How does a small protein hold a surface that is part backbone and part side chain? This site on a TraK domain-containing protein from Enterobacteriaceae presents a strand with hydrogen bonds to offer, beside a helix that mixes greasy and charged residues. A partner must fit both and repay the cost of displacing water.

The target sequence: RHWETAQAYEKLLIALNRAVLTDTIPDGYGEGKPLADGINVPGGFSATPQKAWSGDKLRVDSYELRNANTWGVALREQDFWKPGVRAVMFDSNAQTLMGGGRLTVTVIRENGEGTDGQR

The starting design, a 94-residue minibinder: DDDEYRSFALHYPTEDDDLIVVRLRYEVFREDDDDDDDDDDDGDWLVRIYISINEDEEDWDVDVYRAPSLAEAHEIALDALREALRRAIEEAEQ

Computed backbone of the complex, before any changes:
């Protein structure tokens, strides 16, 4: 019952991760403005909205992340998480973002207010 | 051309508002063969995949796969991510 619902969400989530990897707007999604507060931004970092895709249940928001410090800061996906986020993706597997360094962080999250039956 | 690096973390809430976290990192690179292998972009690719579920420390399961193309290498990583998430959800729902 919930397992069947989880499978549908699982498939959608993976399809969105694939879409991000291929930089291809998924079927049923439209371009939109990235949420200004769509991710948690750790101190010393800045996030510049890049692009967004919005669907019925989920949305994808992409940001250029910059380490504004002069020193390296650890990169941990959980530091960018906030309620509603389902996936965080970096375009690097680096464990540390060097001072002045940049990378792309992409977030897949619940779209809008929670829908019927979701929290 | 021959190195791709990605990091994923999936955050899936359970019915009890616990959060399942599946992390996957992977590297894609050309297989270096000493036999003068002359396979250009059609040569073998290696995909090293690191997976961790609900980690308290960096405790990664590591596997290496062979792929005939860069596109298939990415698909192998996505399939591994899907499988890891499915198993974690099934375990949480028992």
């Amino acid at each position: 019952r919930h397992w069947e619902t989880a499978q549908a969400y699982e498939k959608l989530l993976i399809a969105l991760n694939r879409a991000v990897l291929t930089d291809t707007i998924p079927d049923g999604y439209g371009e939109g403005k990235p949420l200004a507060d769509g991710i948690n931004v750790p101190g010393g970092f800045s996030a510049t909205p890049q692009k967004a895709w919005s669907g019925d249940k989920l949305r994808v928001d992409s940001y250029e992340l910059r380490n504004a410090n002069t020193w390296g800061v650890a990169l941990r996906e959980q530091d960018f998480w906030k309620p509603g986020v389902r996936a965080v993706m970096f375009d690097s597997n680096a464990q540390t973002l060097m001072g002045g360094g940049r990378l792309t962080v992409t977030v897949i999250r619940e779209n809008g207010e929670g829908t019927d039956g979701q929290r | 051309d021959d190195d791709e690096y990605r990091s994923f973390a999936l955050h899936y809430p359970t019915e009890d508002d616990d959060l399942i976290v599946v992390r996957l990192r992977y590297e894609v690179f050309r297989e270096d063969d000493d036999d003068d292998d002359d396979d250009d972009d059609d040569g073998d690719w290696l995909v090293r995949i690191y997976i961790s579920i609900n980690e308290d420390e960096e405790d990664w399961d590591v596997d290496v796969y062979r792929a005939p193309s860069l596109a298939e290498a990415h698909e192998i990583a996505l399939d591994a991510l899907r499988e890891a998430l499915r198993r974690a959800i099934e375990e949480a729902e028992q």

The binder's first strand pairs with the target's Arg86, Val88 and Phe90, while its helix lies against the target's Glu10, Ile14 and Arg18. All structures and outcomes here come from computational predictions of the interface, not from measurements. Each round makes substitutions in the binder's best version so far, the reference.

Round 1. Claim: the P13A/E90K variant and the reference are predicted to bind about equally. True or false?

Result: False; the variant is predicted to bind worse. The binder's Pro13 rests against the target's Arg86, whereas the smaller alanine finds no lasting partner. Helix position 90 makes no steady contact either way, so losing the proline ring is the likelier cause.

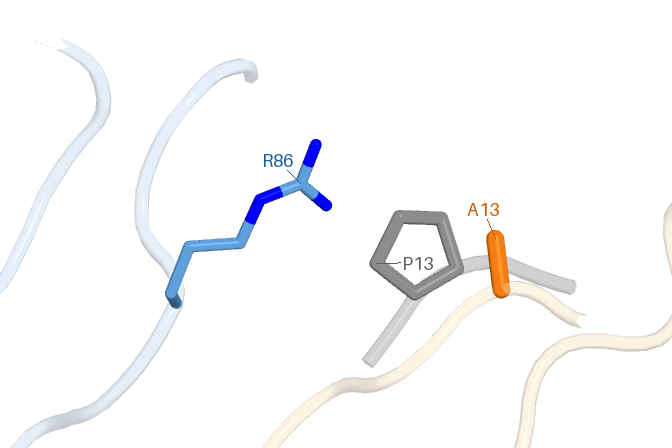
P13A near the target's Arg86, with the old side chain gray, the new one orange and target residues blue. The close-ups each come from a single predicted structure, whose polar contacts are dashed; a bond that most other predictions lack is treated as absent in the text.

Round 2. Does S7N/R25Q make this a better binder?

Result: No, a far worse one by prediction. On the binder's first strand, Asn7 keeps the backbone pairing with the target's Phe90 but loses serine's hydrogen bond to the target's Glu77. Next door, Gln25 only grazes the target's Asn93, where arginine packed. The short hydroxyl may suit this spot better than an amide.

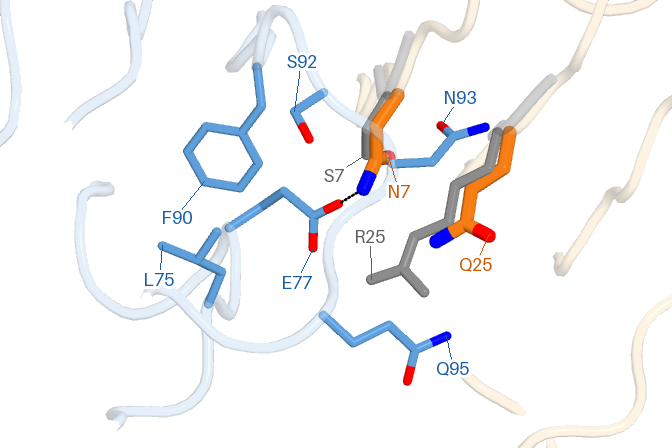
S7N/R25Q with the target's Glu77, Phe90 and Asn93.

Round 3. Is binding gained or reduced with L10K/Y26T?

Result: Greatly reduced, in the model. The binder's Leu10 lies against the target's Leu13 and Ala87, while its Tyr26 hardly reaches the target. The variant cannot be placed reliably, so new contacts are unknown, but a charge is plausibly unwelcome on that nonpolar patch.

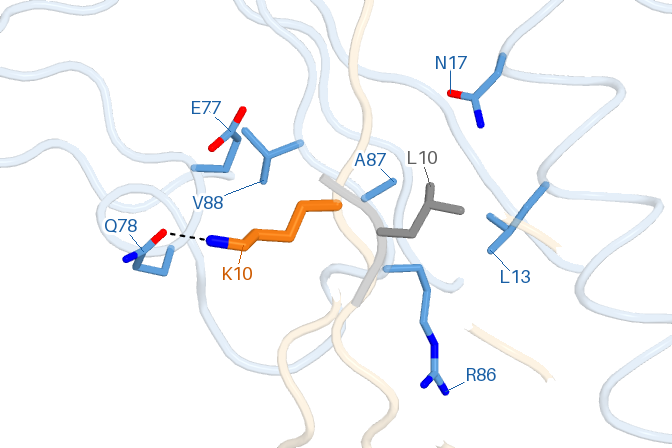
L10K with the target's Leu13, Asn17 and Ala87.

Round 4. What is your verdict on R23N/L85D: a help, a hindrance, or neither?

Result: A large predicted hindrance. The binder's second strand loses the salt bridge from Arg23 to the target's Glu77. On its helix, Asp85 puts a negative charge beside the target's Glu10, where leucine packed. Lost attraction and new repulsion could both contribute.

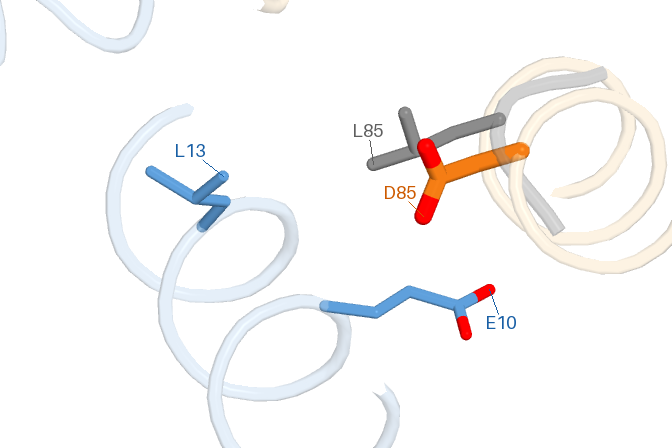
L85D with the target's Glu10 and Leu13.

Round 5. Is L10I/A80E harmful or helpful to the complex?

Result: Helpful, as computed, and both substitutions enter the reference. The binder's Ile10 only brushes the target's Leu13, Ala87 and their neighbours, and helix position 80 has no steady contact before or after. Elsewhere, the binder's Tyr12, Thr14 and Glu57 gain contacts with the target's Glu10, Arg119 and Arg76, respectively, while a few others lapse. The substituted residues' own contacts do not explain the gain.

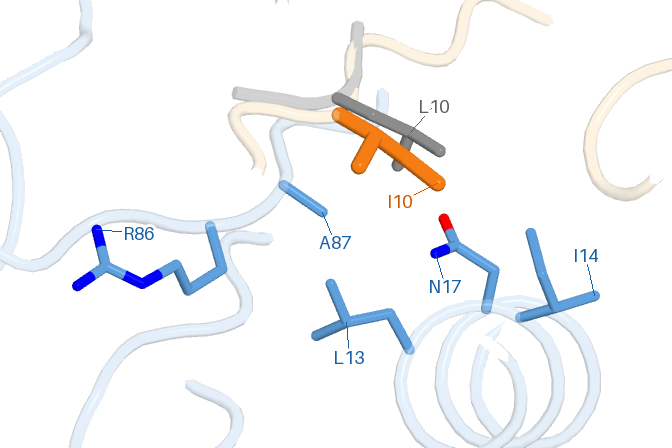
L10I with the target's Leu13, Ile14 and Ala87.

Round 6. If R25T/L78E were the only difference from the reference, would binding remain the same?

Result: No, it is predicted to fall sharply. In the reference, the binder's Arg25 forms a salt bridge with the target's Glu77, and its Leu78 nestles against the target's Asn17, Arg18 and Leu21. No trustworthy arrangement emerges for the variant. Threonine cannot make that bridge, and glutamate probably suits Leu21 poorly.

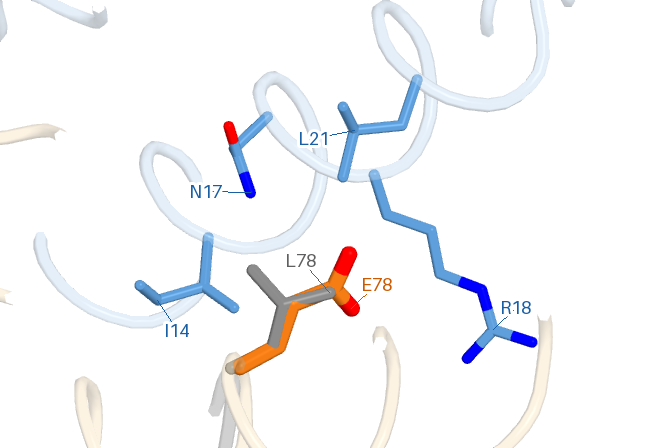
L78E with the target's Asn17, Arg18 and Leu21.

Round 7. Claim: the F8M/E57D variant and the reference are predicted to bind about equally. True or false?

Result: False; predicted binding improves, and this becomes the reference. The binder's Met8 meets the target's Met89, as phenylalanine did, while the shorter Asp57 in its loop gives up bonds to the target's Arg76 and Gln78. The binder's Tyr5 and Tyr12 gain hydrogen bonds to the target's backbone at Ser92 and Ala6. Flexible methionine may let the strand settle, though neither substitution is tested alone.

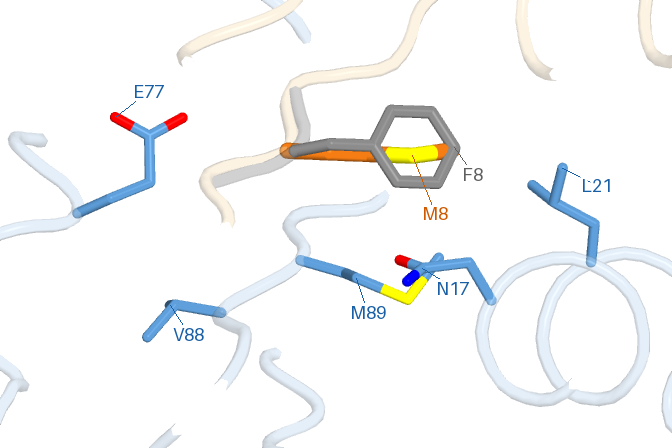
F8M with the target's Leu21, Val88 and Met89.

Round 8. Does Y12R/L81M make this a better binder?

Result: No, the prediction is much worse. The binder's Tyr12 packs against the target's Ala6, Tyr9 and Glu10, but arginine merely skims Tyr9. On the binder's helix, Met81 loosens leucine's contact with the target's Ile14. Both flexible replacements seem to fit the target's helix less snugly.

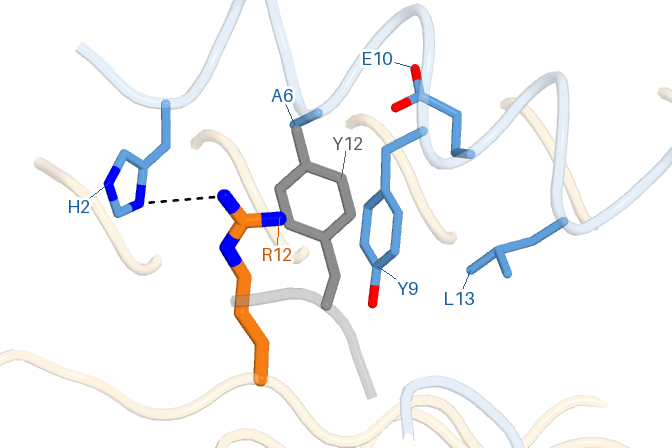
Y12R with the target's Ala6, Tyr9 and Glu10.

Round 9. Is binding gained or reduced with H11W/Y12H?

Result: Reduced, by prediction. On the binder's first strand, Trp11 spreads further than histidine, reaching the target's Glu77, Gln78, Val85, Ala87 and Val88 as well as Trp81. The binder's His12 keeps the target's Tyr9 but loses Ala6 and Glu10. That loss may outweigh the broader contact next door.

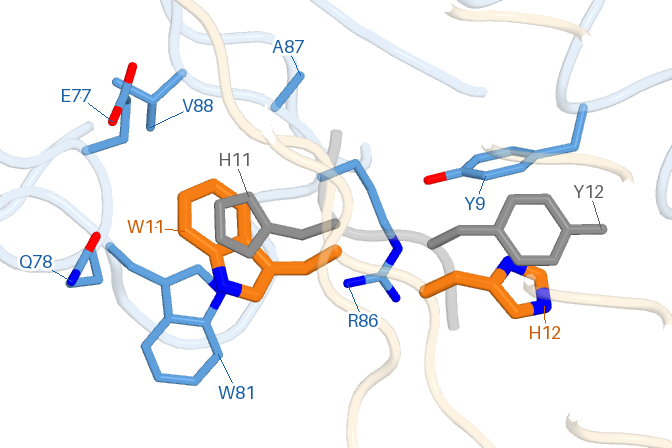
H11W/Y12H with the target's Tyr9, Trp81 and Val88.

Round 10. Your verdict on R6K/E93R: a help, a hindrance, or neither?

Result: Neither, really; predicted binding is about the same, and the reference stays. The binder's Lys6 still lies against the target's Leu21 but no longer its Asp91. Near the binder's helix end, Arg93 drops glutamate's hydrogen bond to the target's Trp3. These peripheral contacts appear dispensable.

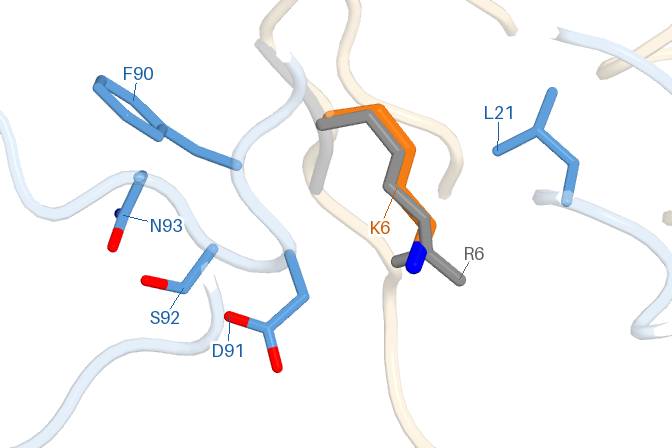
R6K with the target's Leu21 and Asp91.

Round 11. Is H11W/L19I harmful or helpful to the complex?

Result: Helpful in the model, and both substitutions are carried forward. The binder's Trp11 again covers the pocket around the target's Trp81 and Val88, keeping its backbone pairing with the target's Arg86. On the second strand, Ile19 meets the target's Arg119, where leucine met Trp81. The large indole plausibly fills this pocket better than histidine, which would implicate His12 in round 9, though Ile19 may share the credit here.

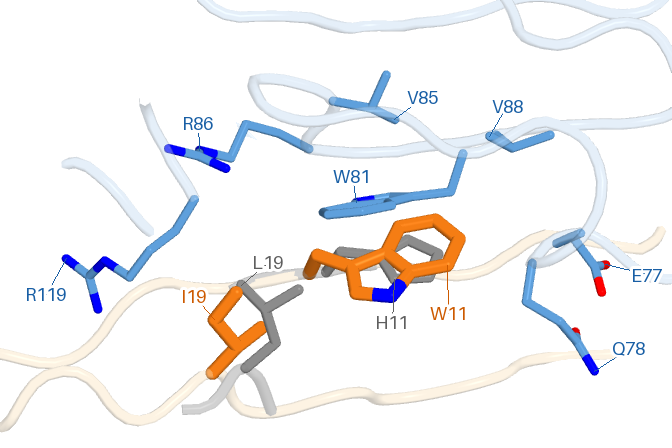
H11W/L19I with the target's Trp81, Val88 and Arg119.

Round 12. If Y5E/P13R were the only difference from the reference, would binding remain the same?

Result: No, it is expected to decrease. The binder's Tyr5 covers the target's loop from Ser92 to Gln95; glutamate gains a backbone hydrogen bond but reaches only Ser92 and Asn93. The binder's Arg13 loses proline's contacts with the target's Tyr9 and Arg86. Both rings probably supply useful packing.

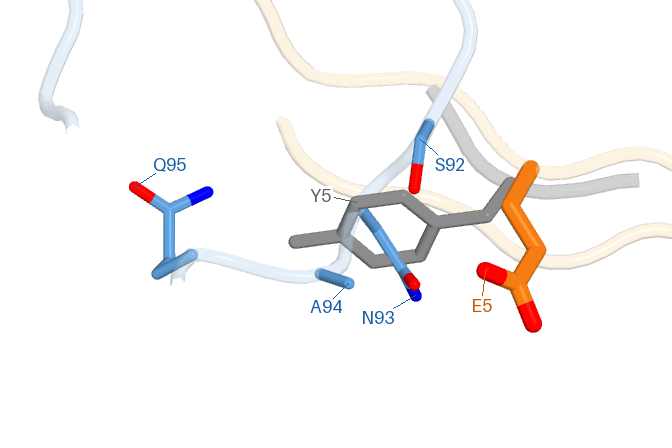
Y5E with the target's Ser92, Asn93, Ala94 and Gln95.

Round 13. Claim: the Y26W/L78Y variant and the reference are predicted to bind about equally. True or false?

Result: False; the variant is predicted to bind worse. The binder's Trp26 now packs against the target's Leu21, while its Tyr78 trades Leu21 for the target's Ile14 and keeps Arg18. Two larger rings may crowd a space that suits leucine.

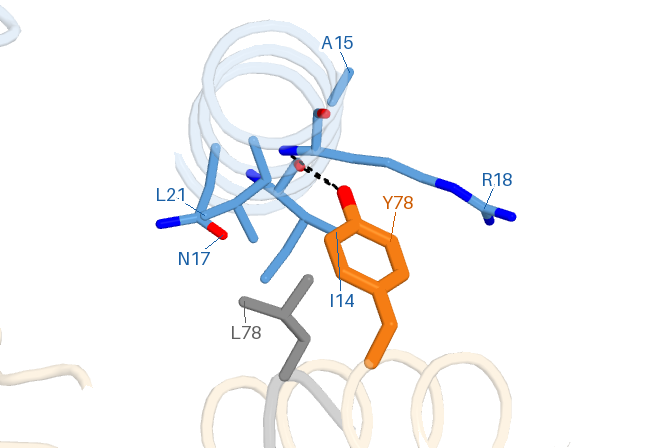
L78Y with the target's Ile14, Arg18 and Leu21.

Round 14. Does I10V/L85S make this a better binder?

Result: No, a worse one as modelled. The binder's Val10 settles against the target's Leu13, which isoleucine only brushed, but its Ser85 scarcely reaches the target's Glu10. As in round 4, replacing Leu85 with a small polar residue accompanies a decline, suggesting that nonpolar bulk matters there.

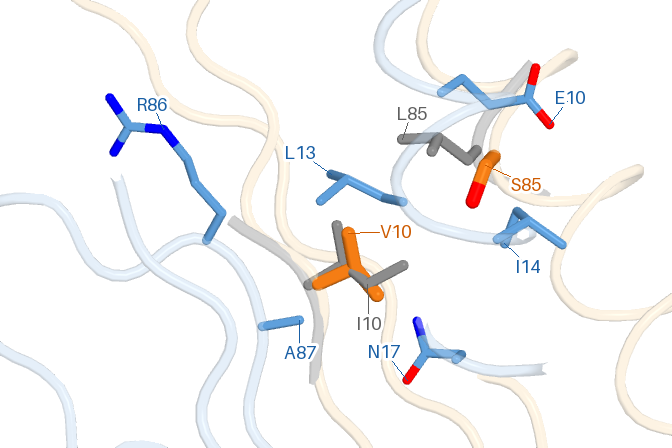
I10V/L85S with the target's Glu10 and Leu13.

Round 15. Is binding gained or reduced with I10L/D57E?

Result: Neither; predicted binding is about unchanged, and the reference stays. The binder's Leu10 packs against the target's Ala87, and its Glu57 regains a hydrogen bond to the target's Gln78. Both restore starting residues, suggesting that the earlier gains owe little to these two positions, unless their effects cancel.

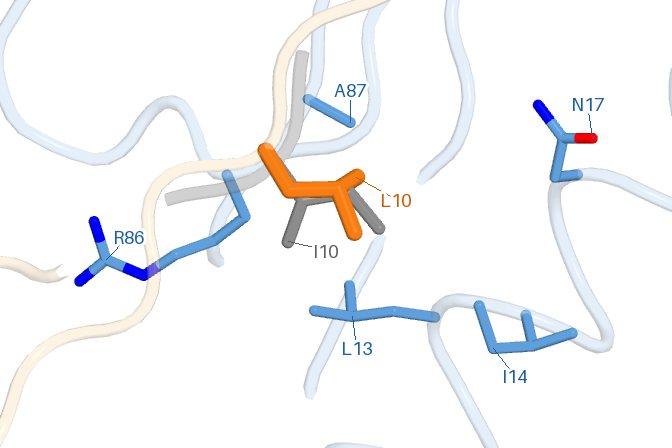
I10L with the target's Leu13 and Ala87.

Round 16. And your verdict on E75R/R86K: a help, a hindrance, or neither?

Result: Neither, by prediction, so the reference stands. The binder's helix loses two salt bridges, from Glu75 to the target's Arg18 and from Arg86 to the target's Glu10; the replacements hardly touch those partners. Water may compete so well for these charges that the bridges add little.

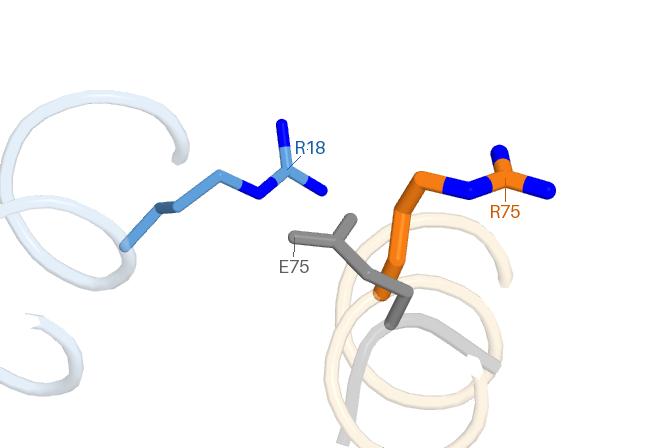
E75R with the target's Arg18.

The best design is the one from round 11, carrying F8M/L10I/H11W/L19I/E57D/A80E. Its modelled interface is confident, and it is predicted to bind far better than the start.

Its sequence: DDDEYRSMAIWYPTEDDDIIVVRLRYEVFREDDDDDDDDDDDGDWLVRIYISINEDDEDWDVDVYRAPSLAEAHEIALDELREALRRAIEEAEQ

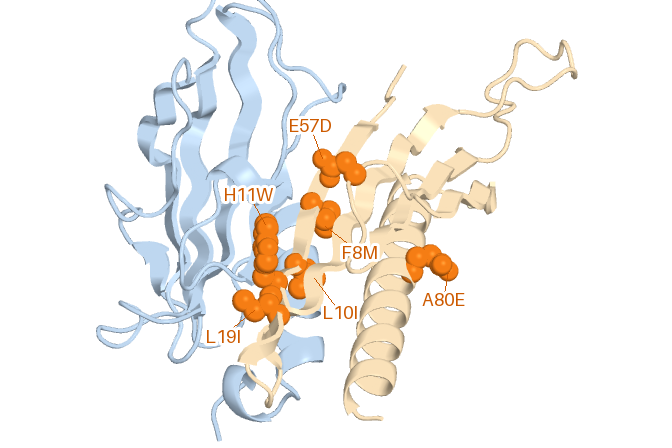
The final complex, target pale blue and binder pale orange, with side chains that differ from the start as orange spheres.

So what does this target want? Because substitutions come in pairs, each preference is an inference. The predictions favor a strand paired through binder positions 7, 9 and 11 with the target's Phe90, Val88 and Arg86. Along that strand, they favor Ser7 for the target's Glu77, Met8 against its Met89, leucine or isoleucine at 10, and Trp11 beside its Trp81, with the binder's Tyr5, Tyr12 and Pro13 packing at either end.

On the binder's helix, they favor leucines at 78, 81 and 85, facing the target's Leu21, Ile14 and Glu10, while the charges at 75, 86 and 93 look negotiable. They disfavor charge at binder positions 10, 78 and 85, extra bulk at 26 and 78 together, and removal of the binder's Arg23 or Arg25 near the target's Glu77.